# Sequence changes in a three-helix minibinder against a bacterial UPF0033 domain-containing protein

The target was a UPF0033 domain-containing protein from Bacteria, and the binder was a 92-residue minibinder. The sequences were as follows.

Target sequence: MAKTQDTAALSIRQVKAFLDITDVTCPLTFVKAQAALEELEAGQVLEIRLSEGEPIQNVPHSLKDEGHKILEASLNKDGTFTLFVAKNGL

Starting binder sequence: SDPATTEAFLQEVQRLVHSYRLAEAPPFAQIRLFAELKRDMRAIFRRHAREVRRAGSPDAPALVRYLRRNLELHERYLRRQVMRAVAAELAQ

Backbone model:
């Protein structure tokens, strides 16, 4: 079975949109992220900035439940998180 | 397509969800509270959809579909959250 060997550098080059949801709480965090992903085509990448706590604990799981792939998750110096999420091929 | 219209809907739903304090309730009580919250969120959707249609814009059907999808996403997320809380309680 062939695996896609994407690196963070390649994923960043394919980023089609950026969404900052540090100003909202769940469920709106997920709703905004999923709505943004629905505007993309399969395989395109959304960069998301979100808060520590409940958002980083729940949003990635909820996006995986929708079939998307979390390519990278990293902690920023200010305590927020950055996700790179690939839209599924559905 | 009107960011102000969709933002008003989203803010109203978010304030409603916050007022329920769903995650603070015992897990089995969350099931009943979620059913009530769904009814209330759907009422908010129906009112906004009616207002959008009354405005008469050619964009009204697309905007109503966008609002409905956002409602569905709220419900999906909240349902999963409740089910996770119940599952965790049952594992104790």
């Amino acid at each position: 079975m062939a695996k896609t060997q994407d690196t963070a550098a390649l994923s960043i080059r394919q980023v089609k949109a950026f969404l900052d949801i540090t100003d909202v709480t769940c469920p709106l965090t997920f709703v905004k992220a999923q709505a943004a992903l629905e505007e993309l085509e399969a395989g395109q990448v959304l960069e998301i900035r979100l808060s520590e706590g409940e958002p980083i604990q729940n949003v990635p799981h909820s996006l995986k439940d929708e079939g998307h792939k979390i390519l990278e998750a990293s902690l920023n110096k200010d305590g927020t998180f950055t996700l790179f999420v690939a839209k599924n091929g559905l | 397509s009107d960011p102000a219209t969709t933002e008003a809907f989203l803010q109203e739903v978010q304030r409603l969800v916050h007022s329920y304090r769903l995650a603070e309730a015992p897990p089995f009580a969350q099931i009943r509270l979620f059913a009530e919250l769904k009814r209330d969120m759907r009422a908010i959707f129906r009112r906004h959809a009616r207002e959008v249609r009354r405005a008469g814009s050619p964009d009204a059907p697309a905007l109503v579909r966008y609002l409905r999808r956002n409602l569905e996403l709220h419900e999906r997320y909240l349902r999963r959250q409740v089910m996770r809380a119940v599952a965790a309680e049952l594992a104790q």

The binding site combined a short loop (target V24, T25 and C26) with the helix after it (target P27 to E38), and also included target E54, N58, S62, D65 and E66. It was greasy around target P27, L28, F30 and V31, basic at target K32, and acidic at target E38, D65 and E66. The starting binder met it with helices 1 and 3. On helix 1, E7 paired with target K32, L10 packed against target L28, Q14 hydrogen-bonded to target T25, and V17 lay on target P27. On helix 3, N70, L73, H74 and Y77 covered the greasy surface, while R69, R76, R80 and R84 faced the acidic residues.

The structures were predicted, and every statement about binding is likewise a computed judgement, drawn from how a structure prediction model rated the interface; nothing was measured. Each variant was compared with the best design up to that point, called the template.

## 1. H48->Y

The change was H48->Y, on helix 2. H48 had no steady contact with the target.

Next to the template, the starting design, the H48->Y variant was predicted to bind the target better, and it became the new template. Y48 made no steady target contact either, so the interface does not explain the gain.

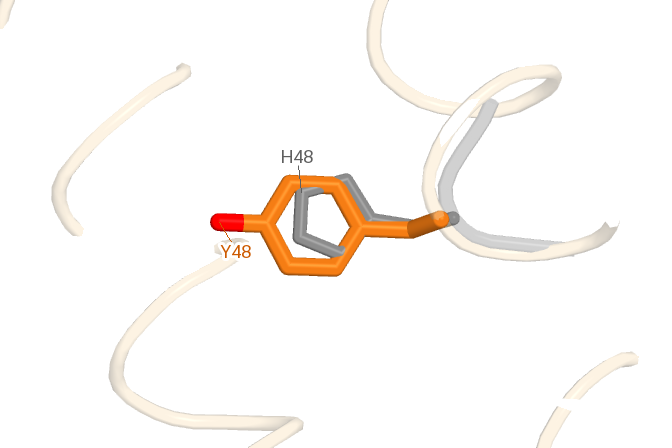
Close-up of H48->Y, with the old side chain in gray and the new one in orange; no target residue lies close enough to be drawn. Each close-up shows one of several predicted models, with close polar atoms joined by dashes; the text follows the consensus of the predictions, so the two can differ.

## 2. R32->P

The change was R32->P, also on helix 2. R32 did not touch the target.

In terms of predicted binding, R32->P was a step backward from the template, which was kept. P32 made no target contact. Proline fits poorly within a helix because its backbone cannot donate the usual hydrogen bond, so a disturbed helix 2 is a plausible cause.

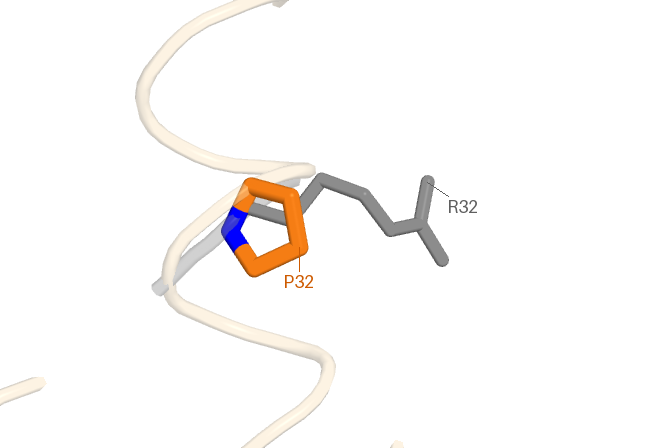
Close-up of R32->P; no target residue lies close enough to be drawn.

## 3. L10->D with R69->K

Two changes were made together: L10->D on helix 1 and R69->K on helix 3. L10 packed against target L28, and R69 formed a salt bridge with target E38.

After L10->D and R69->K, the binder was predicted to show a large loss in affinity relative to the template, which stayed in place. D10 still lay against target L28, and K69 kept the salt bridge with target E38. A charged aspartate is a poor partner for a leucine, which may account for much of the loss, but the pair was not separated.

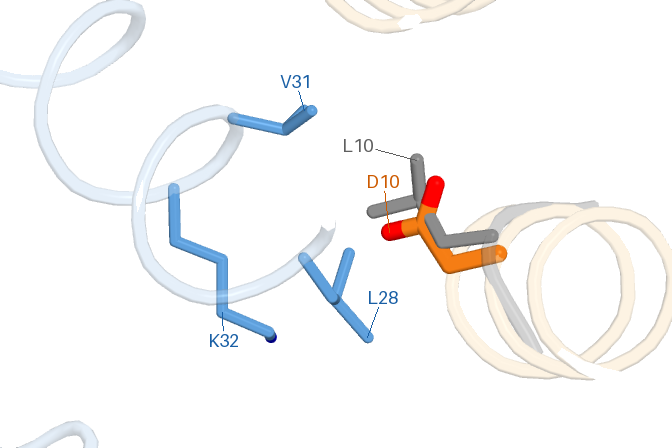
Close-up of L10->D, with target residues L28, V31 and K32 drawn.

## 4. Y66->H with H74->F

This variant combined Y66->H and H74->F, both on helix 3. Y66 made only marginal contact with target A35 and E39, whereas H74 packed on target P27 and V31.

Predicted target affinity versus the template was higher, and both changes were carried forward. H66 lost the marginal contact. F74 kept target P27 and V31 and added L28, while L10 gained packing on target K32 and Y77 lost its contact with target S62. A fully nonpolar ring suits this greasy patch better than histidine, a likely but unisolated contribution.

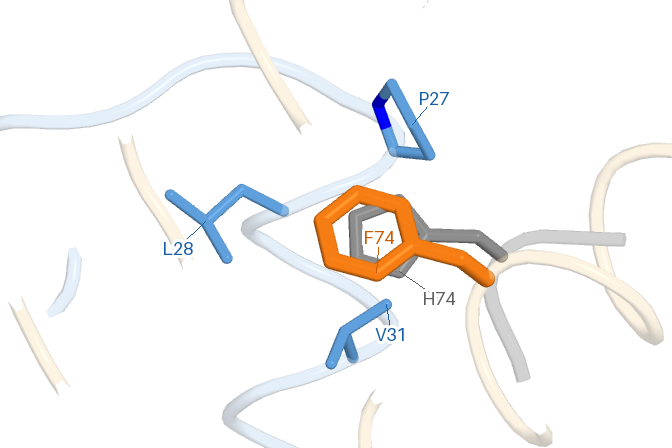
Close-up of H74->F, with target residues P27, L28 and V31 drawn.

## 5. H18->Q with F45->Y

The changes were H18->Q on helix 1 and F45->Y on helix 2. The H18 side chain hydrogen-bonded to the backbone of target C26; F45 had no steady target contact.

With H18->Q and F45->Y in place, the binder was predicted to match the template, which was retained. Q18 hydrogen-bonded to target T25 instead, Y45 stayed clear of the target, and R80 no longer packed on target D65. One polar contact had replaced another at position 18, which may be why little changed.

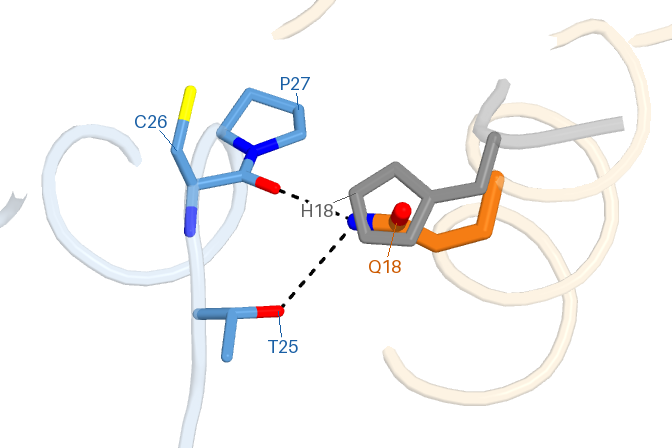
Close-up of H18->Q, with target residues T25, C26 and P27 drawn.

## 6. F74->V with R76->Y

Two helix 3 residues changed: F74->V and R76->Y. F74 packed on target P27, L28 and V31, and R76 formed a salt bridge with target E66.

Regarding the target, this variant was predicted to be a far worse binder than the template, which was kept. V74 reached only target P27. Y76 packed on target F30 but could not replace the salt bridge. Nearby, Y77 gained contacts with target E54 and N58, while Q14 lost a hydrogen bond to the backbone of target L28. The smaller side chain and the missing positive charge may both have hurt, in unknown proportions.

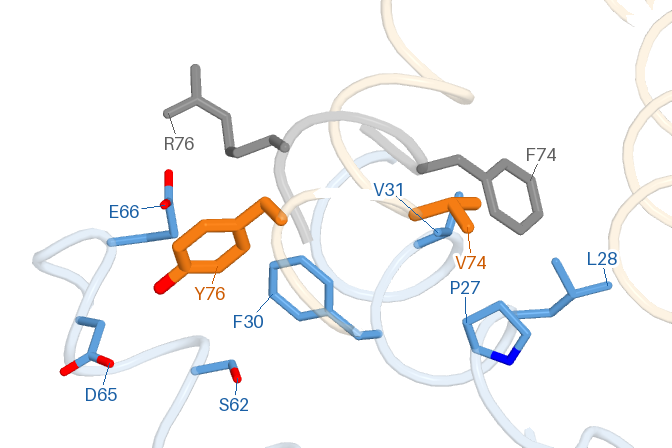
Close-up of F74->V and R76->Y, with target residues P27, L28, F30, V31, S62, D65 and E66 drawn.

## 7. L73->F

The single change was L73->F on helix 3. L73 packed on target V31, Q34 and A35.

Next to the template, the L73->F variant was predicted to bind the target about equally well, and the template was left unchanged. F73 kept all three contacts and added target E38, while Y77 regained target S62. Both side chains are large and nonpolar, so this surface probably accommodates either.

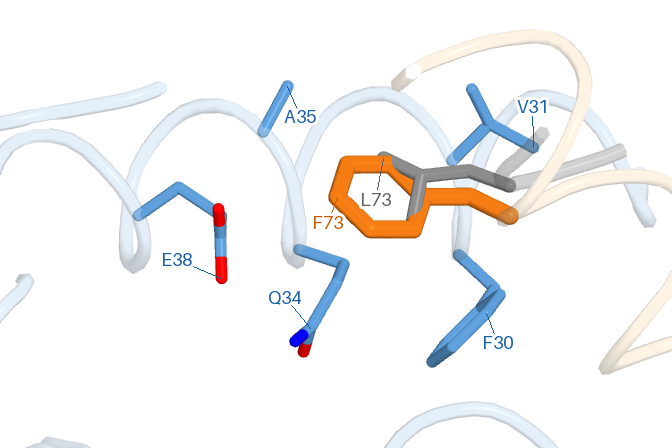
Close-up of L73->F, with target residues F30, V31, Q34, A35 and E38 drawn.

## 8. Y77->R with R80->Q

The changes were Y77->R and R80->Q, both on helix 3. Y77 packed on target P27 and F30; R80 packed on target D65 and formed a salt bridge with target E66.

In terms of predicted binding, this pair was a very large step backward from the template, which was kept. The model could not place the variant on the target reliably, so its new contacts cannot be read. The pair removed an aromatic ring from a greasy area and a positive charge from an acidic one, and either loss could have contributed.

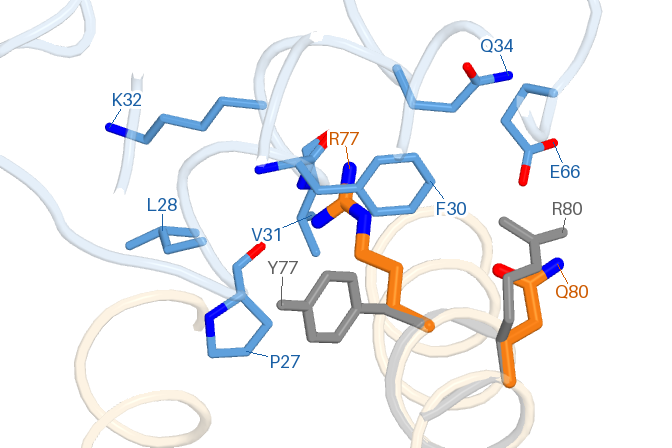
Close-up of Y77->R and R80->Q, with the variant laid onto the earlier design's pose and target residues P27, L28, F30, V31, K32, Q34 and E66 drawn.

## 9. E7->T with R69->I

The changes were E7->T on helix 1 and R69->I on helix 3. Each old residue held a salt bridge, E7 with target K32 and R69 with target E38.

After E7->T and R69->I, the binder was predicted to show a large loss in affinity relative to the template, which remained. T7 made no steady contact, I69 only grazed target E38, and L10 lost its packing on target K32. Neither new side chain carries a charge, so the loss of both salt bridges is the likely reason, though their shares are unknown.

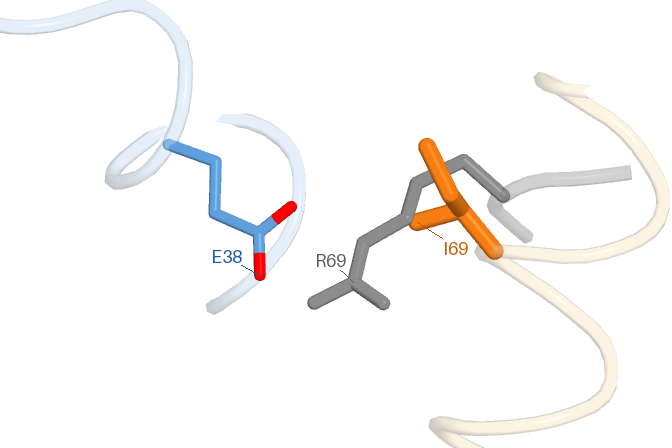
Close-up of R69->I, with target residue E38 drawn.

## 10. Y77->H

The single change was Y77->H on helix 3. Y77 packed on target P27 and F30.

Predicted target affinity versus the template was lower, and the template was kept. H77 still packed on target P27 and F30 and also touched C26, while R80 lost its packing on target D65. The contacts at position 77 do not explain the drop, but histidine's smaller, more polar ring may suit this greasy spot less well.

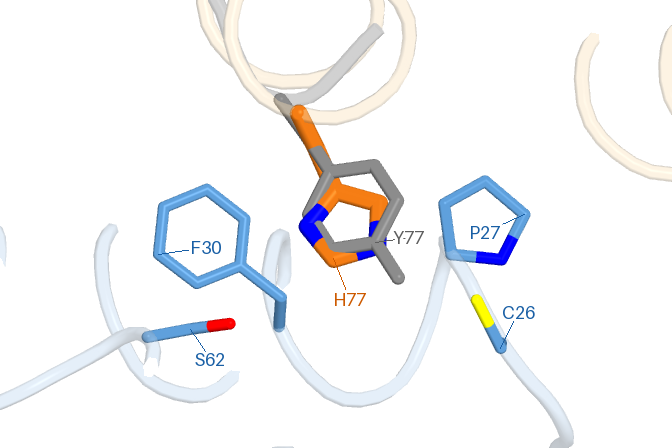
Close-up of Y77->H, with target residues C26, P27, F30 and S62 drawn.

## 11. H18->Y

The change was H18->Y on helix 1. The H18 side chain hydrogen-bonded to the backbone of target C26.

With H18->Y in place, the binder was predicted to perform on a par with the template, which was retained. Y18 hydrogen-bonded to target T25, as Q18 had. The position seems to tolerate different side chains that can hydrogen-bond.

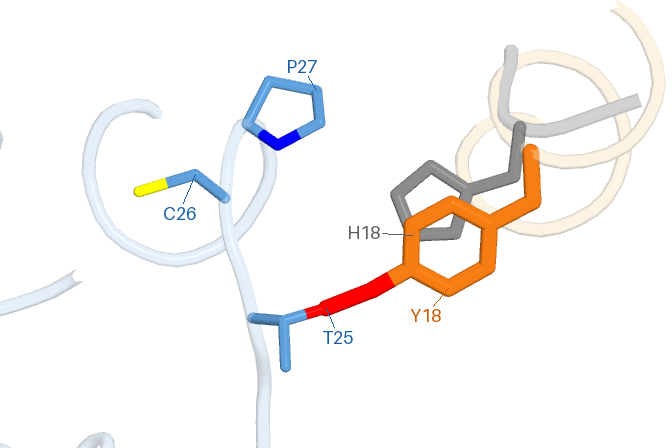
Close-up of H18->Y, with target residues T25, C26 and P27 drawn.

## 12. H18->Q with L73->F

This variant joined two changes met earlier, H18->Q on helix 1 and L73->F on helix 3. In the template, H18 hydrogen-bonded to the backbone of target C26, and L73 packed on target V31, Q34 and A35.

Regarding the target, the variant was predicted to be about as good a binder as the template, which stayed in place. Q18 again bonded to target T25, and F73 again added target E38. Y77 gained target S62 while F74 lost L28. The similar result agrees with the earlier variants at both positions.

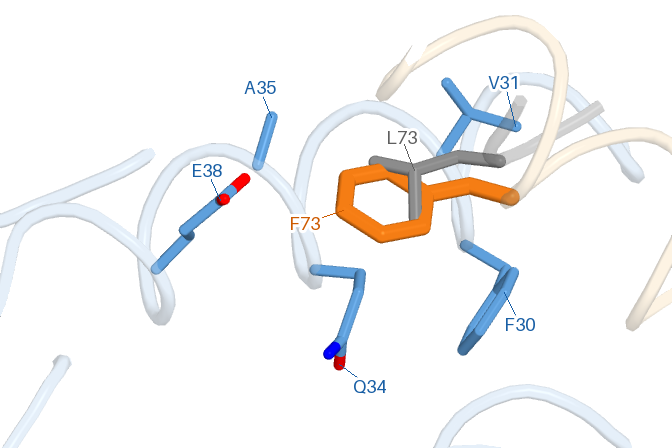
Close-up of L73->F, with target residues F30, V31, Q34, A35 and E38 drawn.

## 13. F74->Y with R76->N

The changes were F74->Y and R76->N on helix 3. F74 packed on target P27, L28 and V31, and R76 formed a salt bridge with target E66.

Next to the template, this variant was predicted to bind the target worse, and the template was kept. Y74 preserved all three contacts, but N76 made none. R84 gained a hydrogen bond to target H61, and L10 lost target K32. The missing charge at position 76 is the clearest candidate, although the added hydroxyl at 74 cannot be excluded.

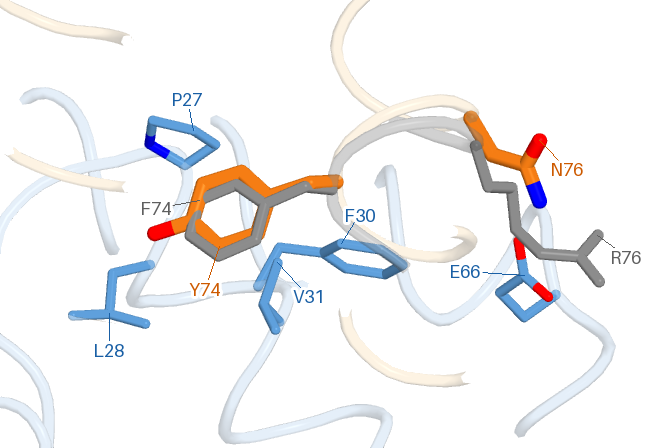
Close-up of F74->Y and R76->N, with target residues P27, L28, F30, V31 and E66 drawn.

## 14. N70->K with R84->E

The changes were N70->K and R84->E on helix 3. N70 packed on target V31, and R84 formed a salt bridge with target D65.

In terms of predicted binding, the pair was neither a clear gain nor a clear loss relative to the template, which was retained. K70 packed on target V31 and A35. E84 hydrogen-bonded to target H61 but sat near the like charge of target D65, and L10 lost target K32. Gains and losses may have offset each other.

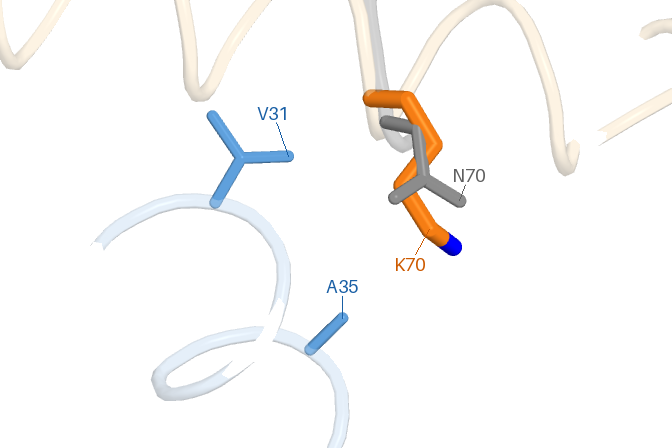
Close-up of N70->K, with target residues V31 and A35 drawn.

## 15. P3->E with N70->L

The changes were P3->E on helix 1 and N70->L on helix 3. P3 had no steady target contact; N70 packed on target V31.

After P3->E and N70->L, the binder was predicted to show a gain in affinity over the template, and both changes were carried forward. E3 stayed clear of the target, and L70 packed on target V31. Leucine is a more natural partner for valine than asparagine is, which may have helped, but a contribution from E3 cannot be ruled out.

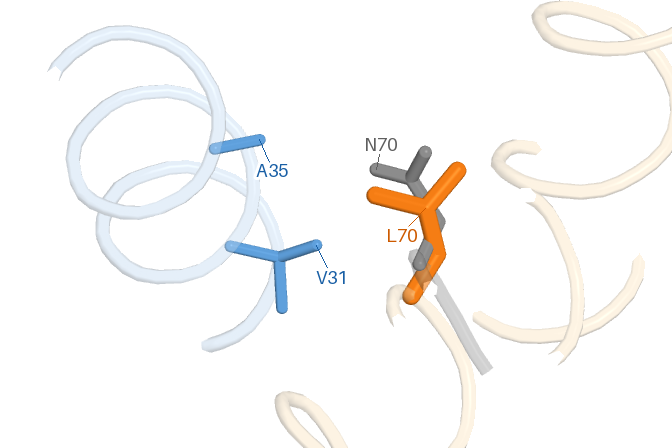
Close-up of N70->L, with target residues V31 and A35 drawn.

## 16. E7->W with Y77->H

The changes were E7->W on helix 1 and Y77->H on helix 3. E7 formed a salt bridge with target K32, and Y77 packed on target P27 and F30.

Predicted target affinity versus the template was much lower, so the template stood. W7 packed on target V24 and L28 but gave up the salt bridge. H77 touched target C26, P27 and F30, and L70 lost target V31. Y77->H had already been predicted to weaken binding by itself; losing the charge at position 7 probably added to that.

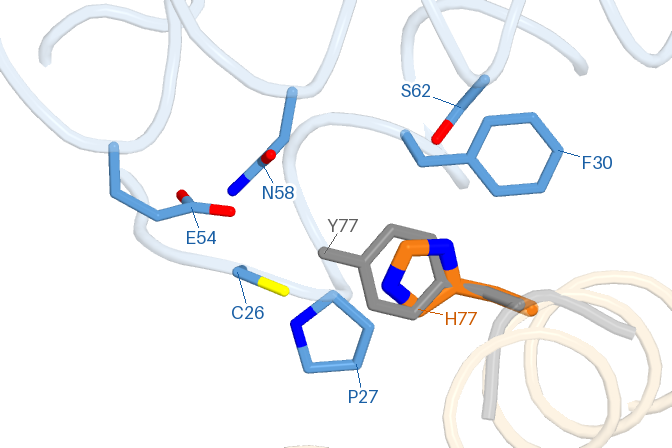
Close-up of Y77->H, with target residues C26, P27, F30, E54, N58 and S62 drawn.

## Final design and what the target wants

The best design overall was the template from variant 15, carrying P3->E, H48->Y, Y66->H, N70->L and H74->F. It was predicted to bind far better than the starting design, with a confidently modelled interface.

Final binder sequence: SDEATTEAFLQEVQRLVHSYRLAEAPPFAQIRLFAELKRDMRAIFRRYAREVRRAGSPDAPALVRHLRRLLELFERYLRRQVMRAVAAELAQ

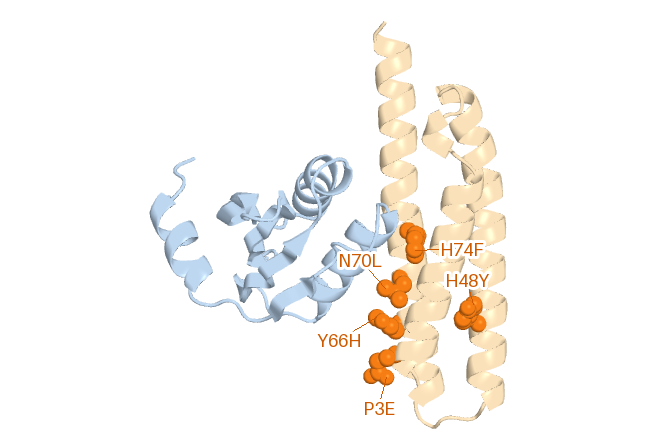
The whole final complex, with the target in pale blue, the binder in pale orange, and the side chains that differ from the start as orange spheres.

The predictions favor a binder that lays a greasy strip along target P27, L28, F30 and V31 and frames it with matched charges. On helix 3, position 77 wants tyrosine: histidine alone was predicted to be worse, and arginine failed badly in a pair. Position 74 appears to want a large aromatic, with phenylalanine the best supported, and position 73 accepts leucine or phenylalanine. Leucine is favored at 70, and at 10 on helix 1, where aspartate is best avoided; both lessons come from paired changes.

The charges seem to matter as much. The predictions favor glutamate at 7, facing target K32, and arginine at 76 and 80, facing target E66 and D65. Position 69 should probably stay basic, facing target E38. All of these also rest on paired changes. Position 84 looks more forgiving, since reversing its charge alongside N70->K cost little. Position 18 accepts histidine, glutamine or tyrosine. Q14 and V17 kept useful contacts but were never varied.

Away from the interface, proline at position 32 is best avoided, while tyrosine at 48 was favored for reasons the contacts do not show.